Engineer: The target is an AsnC family protein from Paracoccaceae: MTTCVFVQIRCKPGTTYKVAEEIALREIHSELYSTSGEYDLLMKLYIPEGEDIGKFINEHLLDIDGIERSLTTLTFKAF

The starting binder is a nanobody, numbered sequentially along its chain: QVQLQESGGGLVQPGGSLRLSCAASGSISDDNVMGWYRQTPGNQRELVATITIRGSAYYADSLKGRFTISRENAENTVYLQMNSLKPEDTAIYYCKYAYGMGGGRRASYWGQGTQVTVSS

Predicted complex (target, then binder):
Amino acid sequence: MTTCVFVQIRCKPGTTYKVAEEIALREIHSELYSTSGEYDLLMKLYIPEGEDIGKFINEHLLDIDGIERSLTTLTFKAF
Amino acid sequence: QVQLQESGGGLVQPGGSLRLSCAASGSISDDNVMGWYRQTPGNQRELVATITIRGSAYYADSLKGRFTISRENAENTVYLQMNSLKPEDTAIYYCKYAYGMGGGRRASYWGQGTQVTVSS
Repeated sequence: MTTCVFVQIRCKPGTTYKVAEEIALREIHSELYSTSGEYDLLMKLYIPEGEDIGKFINEHLLDIDGIERSLTTLTFKAF
Repeated sequence: QVQLQESGGGLVQPGGSLRLSCAASGSISDDNVMGWYRQTPGNQRELVATITIRGSAYYADSLKGRFTISRENAENTVYLQMNSLKPEDTAIYYCKYAYGMGGGRRASYWGQGTQVTVSS
């Protein structure tokens, strides 16, 4: 059973669309939005069963040039 | 609906080369990602390479330098040039087409697959 998580991504000025393109190339997200506020992107993704959530995000997302920081929100139940 | 047709697979000796192609037809979006995945029996499909309509490409780390992805947008066709092939590259190679559905969601389509066999 896969785990659904949300990741908010803060990008360096002027890089948000480039970061979004890199995410799309890696094909790790189910949904991706630009947002207002402290973060620039909101990503929904499903972590494969058996994967460490933090390791998966670090290995597949956080090496993208342009990301300043991220916040991962775990989910427990969908209604 | 998008249909994908892969071709170019086959049997090759170690060290050899193959070029895969995948043509997309149907309702083609203006902004999409096409790419290649591969699968061996008993394993999940793994990403090989992807490419945007603007030509930006991403490769799995283990394949970097040996494989090159390219695309011809006028024909909605993506290519995978595979050089220095090894027996470990033996797999079914699948074309994938992914696009945004609006509202931030993505959809994808898969081809039927083409067999690549690298025999020692």

Analyst: Every structure and binding effect discussed here is a computational prediction rather than a measurement.

Engineer: What does Val33Ile do? In the binder's CDR1, Val33 rests against target Ala24.

Analyst: Predicted binding is essentially unchanged, so the parent sequence keeps valine. Ile33 meets the same alanine. Elsewhere, binder Leu47 gains contact with target Arg26, while binder Arg106 leaves target His29.

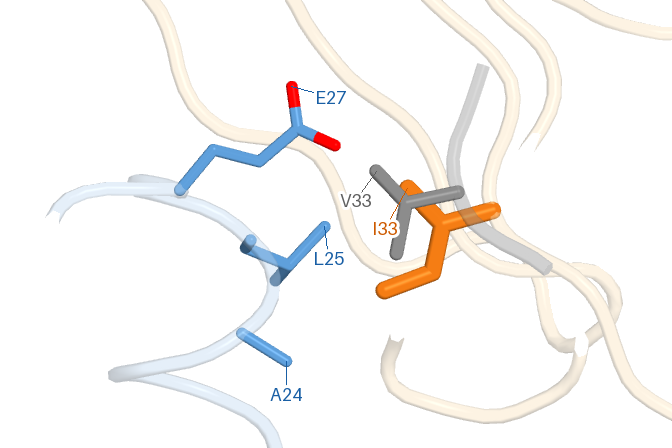
Val33Ile, with the old side chain in gray, the new one in orange, and target Ala24, Leu25 and Glu27 in blue. Throughout, dashed lines are the polar contacts of just the one model drawn; the text goes by what most predictions agree on, which may be fewer bonds.

Engineer: Binder Thr50, in CDR2, lies against target Leu25 and Glu27 and hydrogen-bonds to the Leu25 backbone. How does Thr50Gly fare?

Analyst: It is computed to be strongly unfavorable, and threonine stays. The mutant has no reliably modelled pose. Glycine has no side chain to supply either the hydrogen bond or the packing, so it probably removes an anchor.

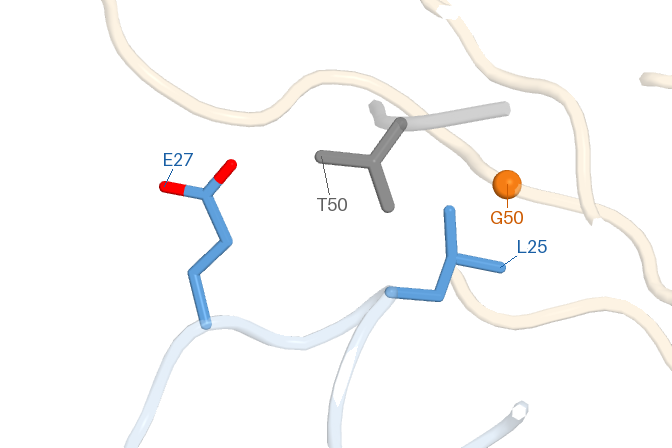
Thr50Gly with target Leu25 and Glu27.

Engineer: What about Gly103Val in CDR3, where the binder's glycine only grazes target Tyr33?

Analyst: Predicted binding stays about the same, and the edit is not kept. Val103 brushes target Leu32, and binder Arg106 picks up target Ala24. The added side chain seems to find little to hold.

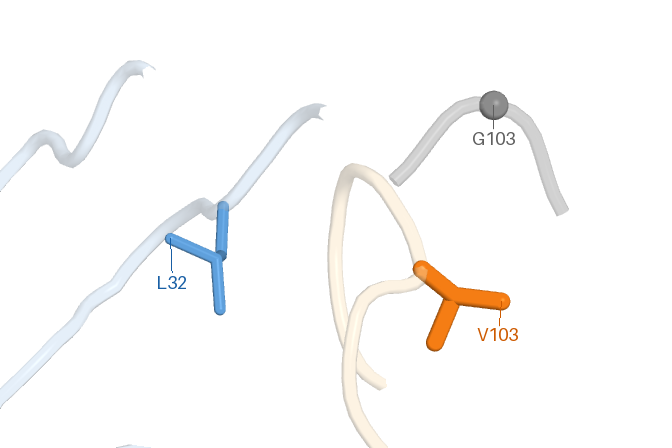
Gly103Val with target Leu32, the old binder laid onto the new pose.

Engineer: Binder Tyr58, in CDR2, sits against target Leu25 and Arg26. What happens with Tyr58Phe?

Analyst: Predicted binding is greatly reduced, so tyrosine remains. The mutant cannot be placed on the target with confidence. Only a hydroxyl is removed, and it has no modelled hydrogen bond to the target, so the contacts do not explain the loss.

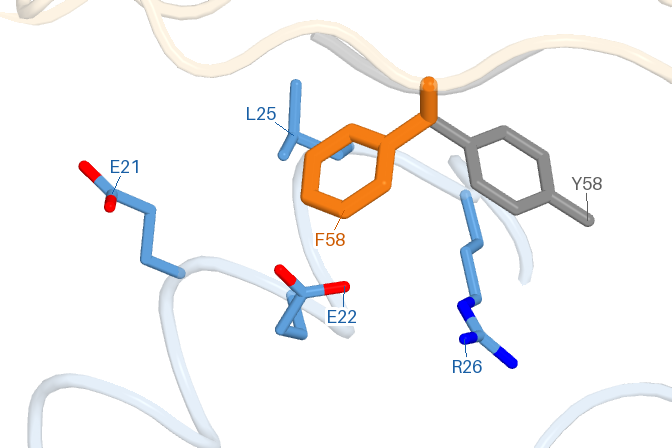
Tyr58Phe laid onto the earlier design's pose, with target Glu21, Glu22, Leu25 and Arg26.

Engineer: And Tyr58Glu, replacing that same ring beside target Leu25 and Arg26?

Analyst: This mutant is computed to be highly unfavorable and is dropped. Again no trustworthy pose emerges. Glutamate could in principle pair with the arginine, but it probably gives up the ring's packing while bringing negative charge to an already acidic helix.

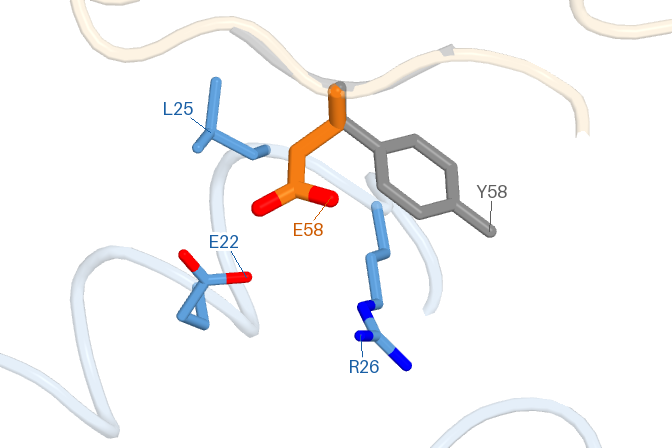
Tyr58Glu laid onto the earlier design's pose, with target Glu22, Leu25 and Arg26.

Engineer: In CDR3, binder Ala98 just reaches target Glu27. What does Ala98Ser do?

Analyst: Predicted binding is improved, and Ser98 enters the parent sequence. It hydrogen-bonds to target Glu27. The likely benefit is that a small hydroxyl gives another partner to a carboxylate already engaged by binder Tyr37 and Lys96.

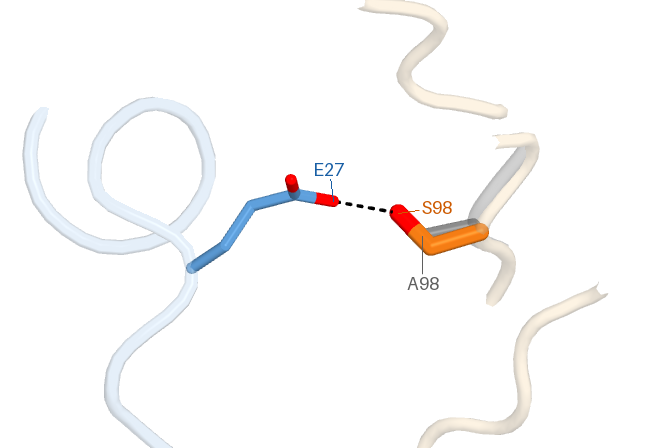
Ala98Ser with target Glu27.

Engineer: With Ser98 in place, binder Tyr58 still lies on target Leu25 and Arg26. How does Tyr58Phe fare here?

Analyst: This time predicted binding is about unchanged, and the parent sequence retains tyrosine. Phe58 covers the same residues, which suggests that the ring is enough in this background. Ser98 may steady the interface so that it tolerates the edit.

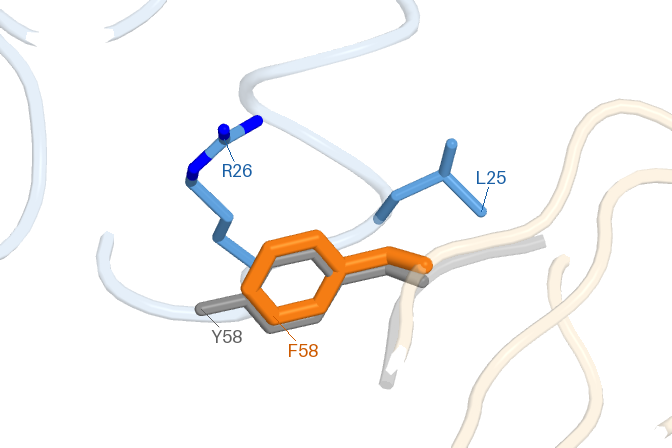
Tyr58Phe with target Leu25 and Arg26.

Engineer: What about Ser98Pro, replacing the binder serine that hydrogen-bonds to target Glu27?

Analyst: The edit is computed to be unfavorable, so serine stays. Pro98 makes only glancing contact with Glu27, and the backbone hydrogen bond between binder Gly104 and target Leu32 disappears. Proline cannot donate a hydrogen bond, and its ring may also distort CDR3.

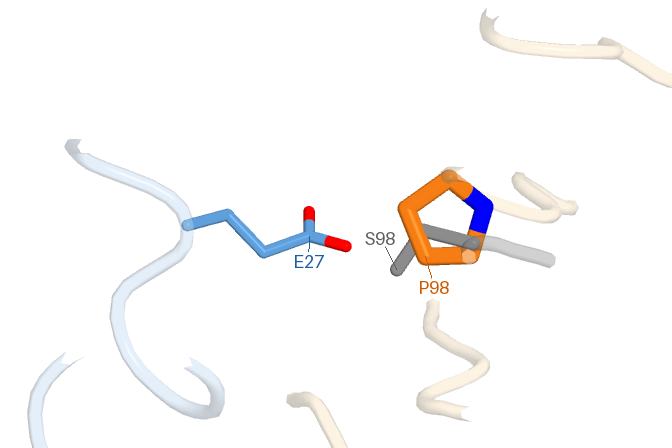
Ser98Pro with target Glu27.

Engineer: Binder Val33 now only skims target Ala24 and Glu27. What comes of Val33Trp?

Analyst: Predicted binding is reduced, and the edit is discarded. Trp33 presses against both residues, hydrogen-bonding to Glu27 and the Ala24 backbone. Binder Arg106 gains a salt bridge to target Glu27 but loses target His29. Despite the added contacts, the bulky ring may disturb the arrangement around Glu27.

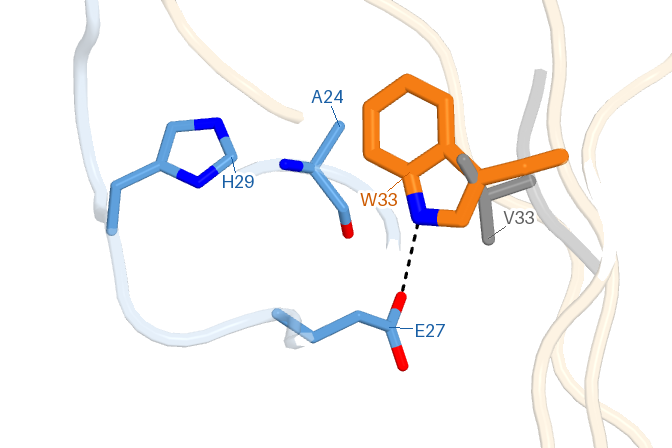
Val33Trp with target Ala24, Glu27 and His29.

Engineer: And Val33Ile in the Ser98 parent sequence, starting from those same light contacts with target Ala24 and Glu27?

Analyst: Here it is computed to be favorable, and Ile33 is carried forward. It settles against Ala24, although binder Asp61 also comes near the like-charged target Asp63. Valine already fits against Ala24 in the starting design but sits more loosely after Ala98Ser, which may be why the extra carbon helps only now.

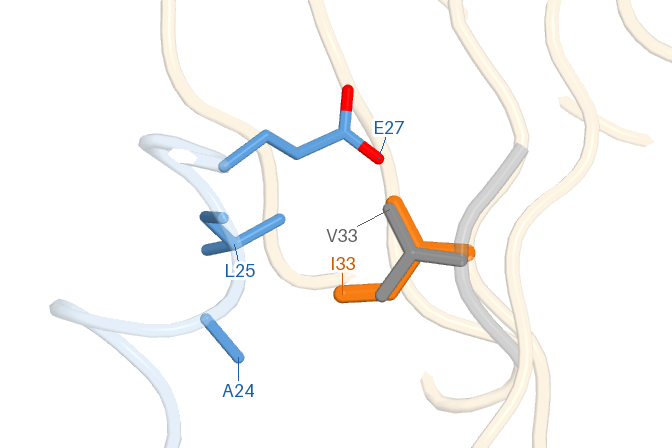
Val33Ile with target Ala24, Leu25 and Glu27.

Engineer: Binder Ala57, in CDR2, has marginal contact with target Leu25. What does Ala57Ser do?

Analyst: It leaves predicted binding much as it is, so alanine remains. Ser57 is just as peripheral to Leu25, and its hydroxyl apparently finds no partner on the target.

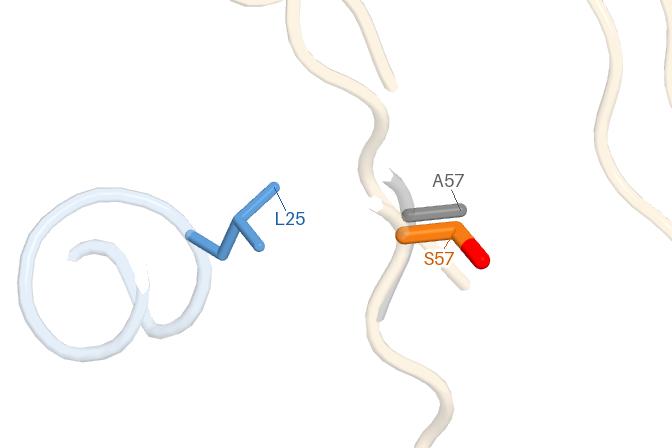
Ala57Ser with target Leu25.

Engineer: In the same loop, binder Arg54 forms a salt bridge with target Glu21. How about Arg54Lys?

Analyst: Predicted binding is reduced, and the parent sequence keeps arginine. Lys54 has no persistent contact with the target. Binder Ile33 gains target Leu25, while binder Arg106 loses target His29. Charge alone seems insufficient: arginine's longer reach and forked guanidinium group probably suit this carboxylate better.

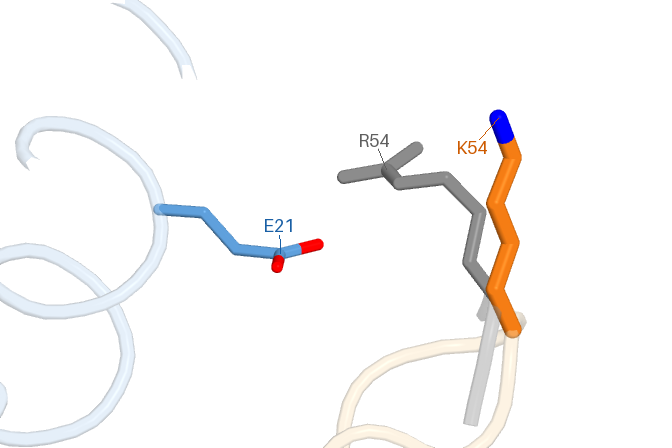
Arg54Lys with target Glu21.

Engineer: The backbone of binder Gly103 now hydrogen-bonds to target Tyr33. What happens with Gly103Thr?

Analyst: The mutant is computed to be roughly neutral and is not adopted. Thr103 keeps that bond, which needs no particular side chain. Binder Asp61 moves away from target Asp63, and binder Arg106 loses contact with target His29, changes that may offset each other.

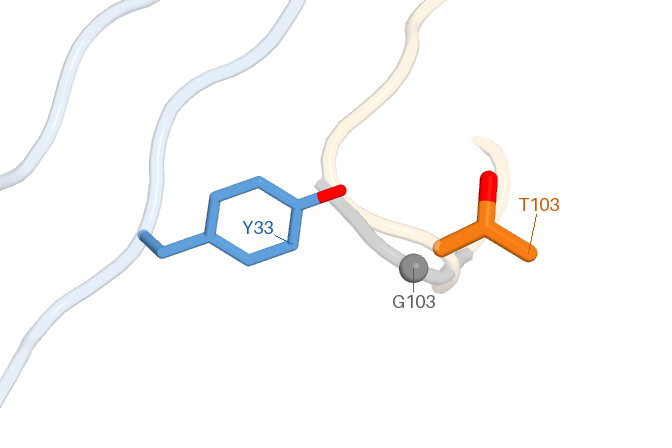
Gly103Thr with target Tyr33.

Engineer: Binder Ser56, in CDR2, hydrogen-bonds to target Glu21. What is the effect of Ser56Ala?

Analyst: Predicted binding is about unchanged, and serine stays. Ala56 rests against Glu21 without the hydrogen bond. That bond seems dispensable here, perhaps because binder Arg54 already provides the glutamate with a partner.

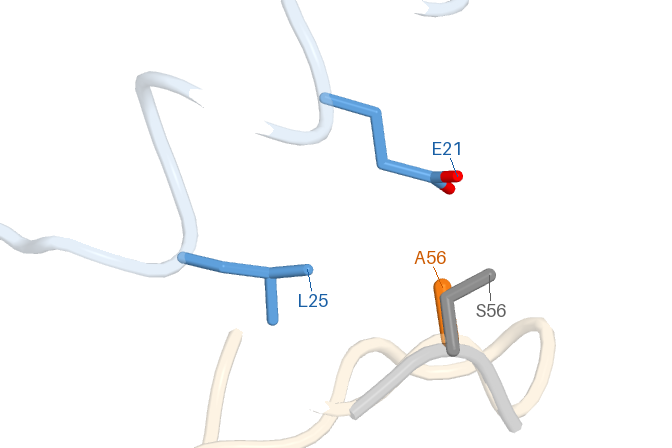
Ser56Ala with target Glu21 and Leu25.

Engineer: What about Ala57Ile, at the binder alanine that grazes target Leu25?

Analyst: There is no clear change in predicted binding, so alanine is retained. Ile57 still hardly reaches Leu25. Binder Leu47 loses contact with target Arg26, and binder Asp61 separates from target Asp63. With serine and isoleucine both tolerated, this side chain probably contributes little to the interface.

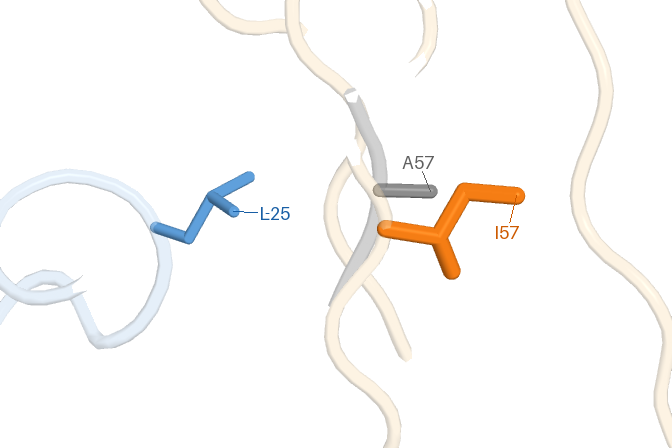
Ala57Ile with target Leu25.

Engineer: Binder Thr52, also in CDR2, lies against target Glu21 and Leu25. How does Thr52Ser fare?

Analyst: Predicted binding is improved, and Ser52 joins the parent sequence. It gives up Leu25 but stays against Glu21 and now hydrogen-bonds to it. Binder Ile33 and Tyr37 gain packing with target Leu25 and Glu27, respectively, and binder Ser56 hydrogen-bonds to target Lys18. Meanwhile, binder Leu47 leaves target Arg26, and binder Asp61 draws away from target Asp63. Removing the methyl may let the hydroxyl turn and the binder seat better along the helix.

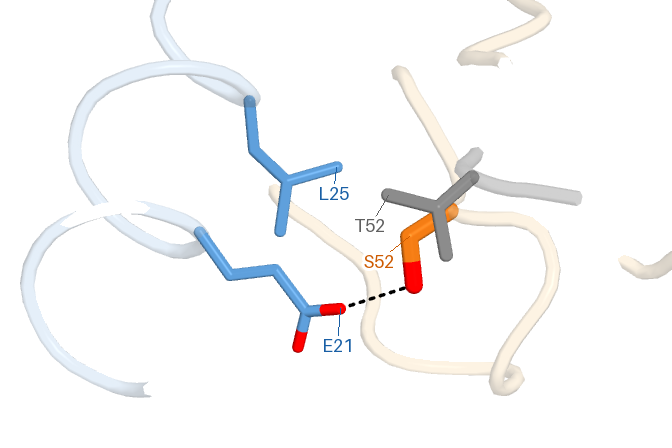
Thr52Ser with target Glu21 and Leu25.

Engineer: Binder Gly100, in CDR3, has no lasting contact with the target. What does Gly100Pro do?

Analyst: It is computed to be favorable, and proline is kept. Pro100 has no stable target contact either, so direct interactions do not explain the gain. Proline restricts the backbone and may hold the loop nearer its bound shape.

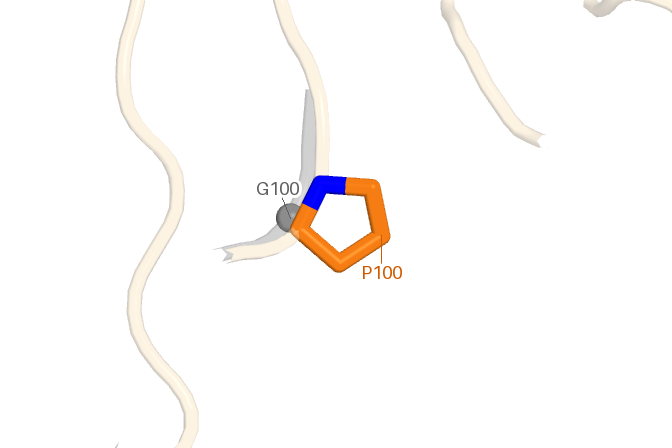
Gly100Pro, with no target residue close enough to be drawn.

Engineer: Which design is the best overall?

Analyst: It carries Val33Ile/Thr52Ser/Ala98Ser/Gly100Pro. Its predicted binding is greatly improved over the start, and its interface is modelled with confidence. Its sequence is: QVQLQESGGGLVQPGGSLRLSCAASGSISDDNIMGWYRQTPGNQRELVATISIRGSAYYADSLKGRFTISRENAENTVYLQMNSLKPEDTAIYYCKYSYPMGGGRRASYWGQGTQVTVSS

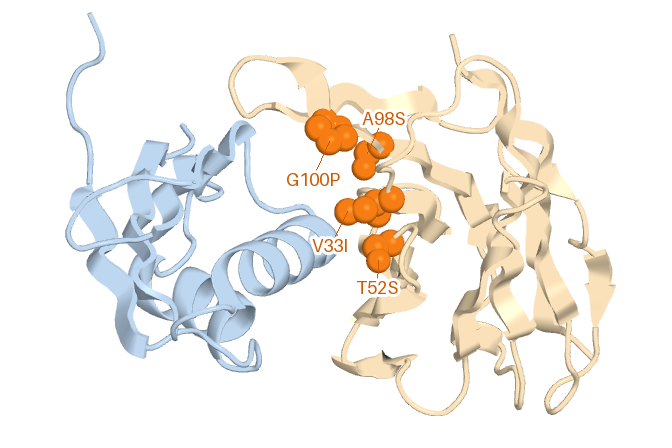
The whole final complex, with the target in pale blue, the binder in pale orange and the side chains that differ from the start as orange spheres.

Engineer: What does this target want from a binder?

Analyst: The predictions favor polar partners for target Glu21 and Glu27, with close packing on the Ala24 and Leu25 between them. At Glu21, they favor arginine at binder position 54 and serine at 52, while position 56 tolerates alanine in the background tried. At Glu27, they favor a small hydrogen-bond donor at binder position 98, alongside Tyr37 and Lys96, which no edit tests.

For packing, they favor binder Thr50, which also hydrogen-bonds to the target backbone, a medium aliphatic side chain such as isoleucine at 33, and an aromatic ring at 58, where tyrosine is the safer choice. In CDR3, proline is favored at 100. Binder residues 103 and 104 meet the target's strand through their backbones, and binder Arg105 pairs with target Glu31. The larger side chains tried at 57 and 103 bring no clear gain.

The predictions argue against tryptophan at binder position 33, glycine at 50, lysine at 54, glutamate at 58 and proline at 98. They also favor judging each edit in its current background, since both Val33Ile and Tyr58Phe fare differently once Ser98 is present.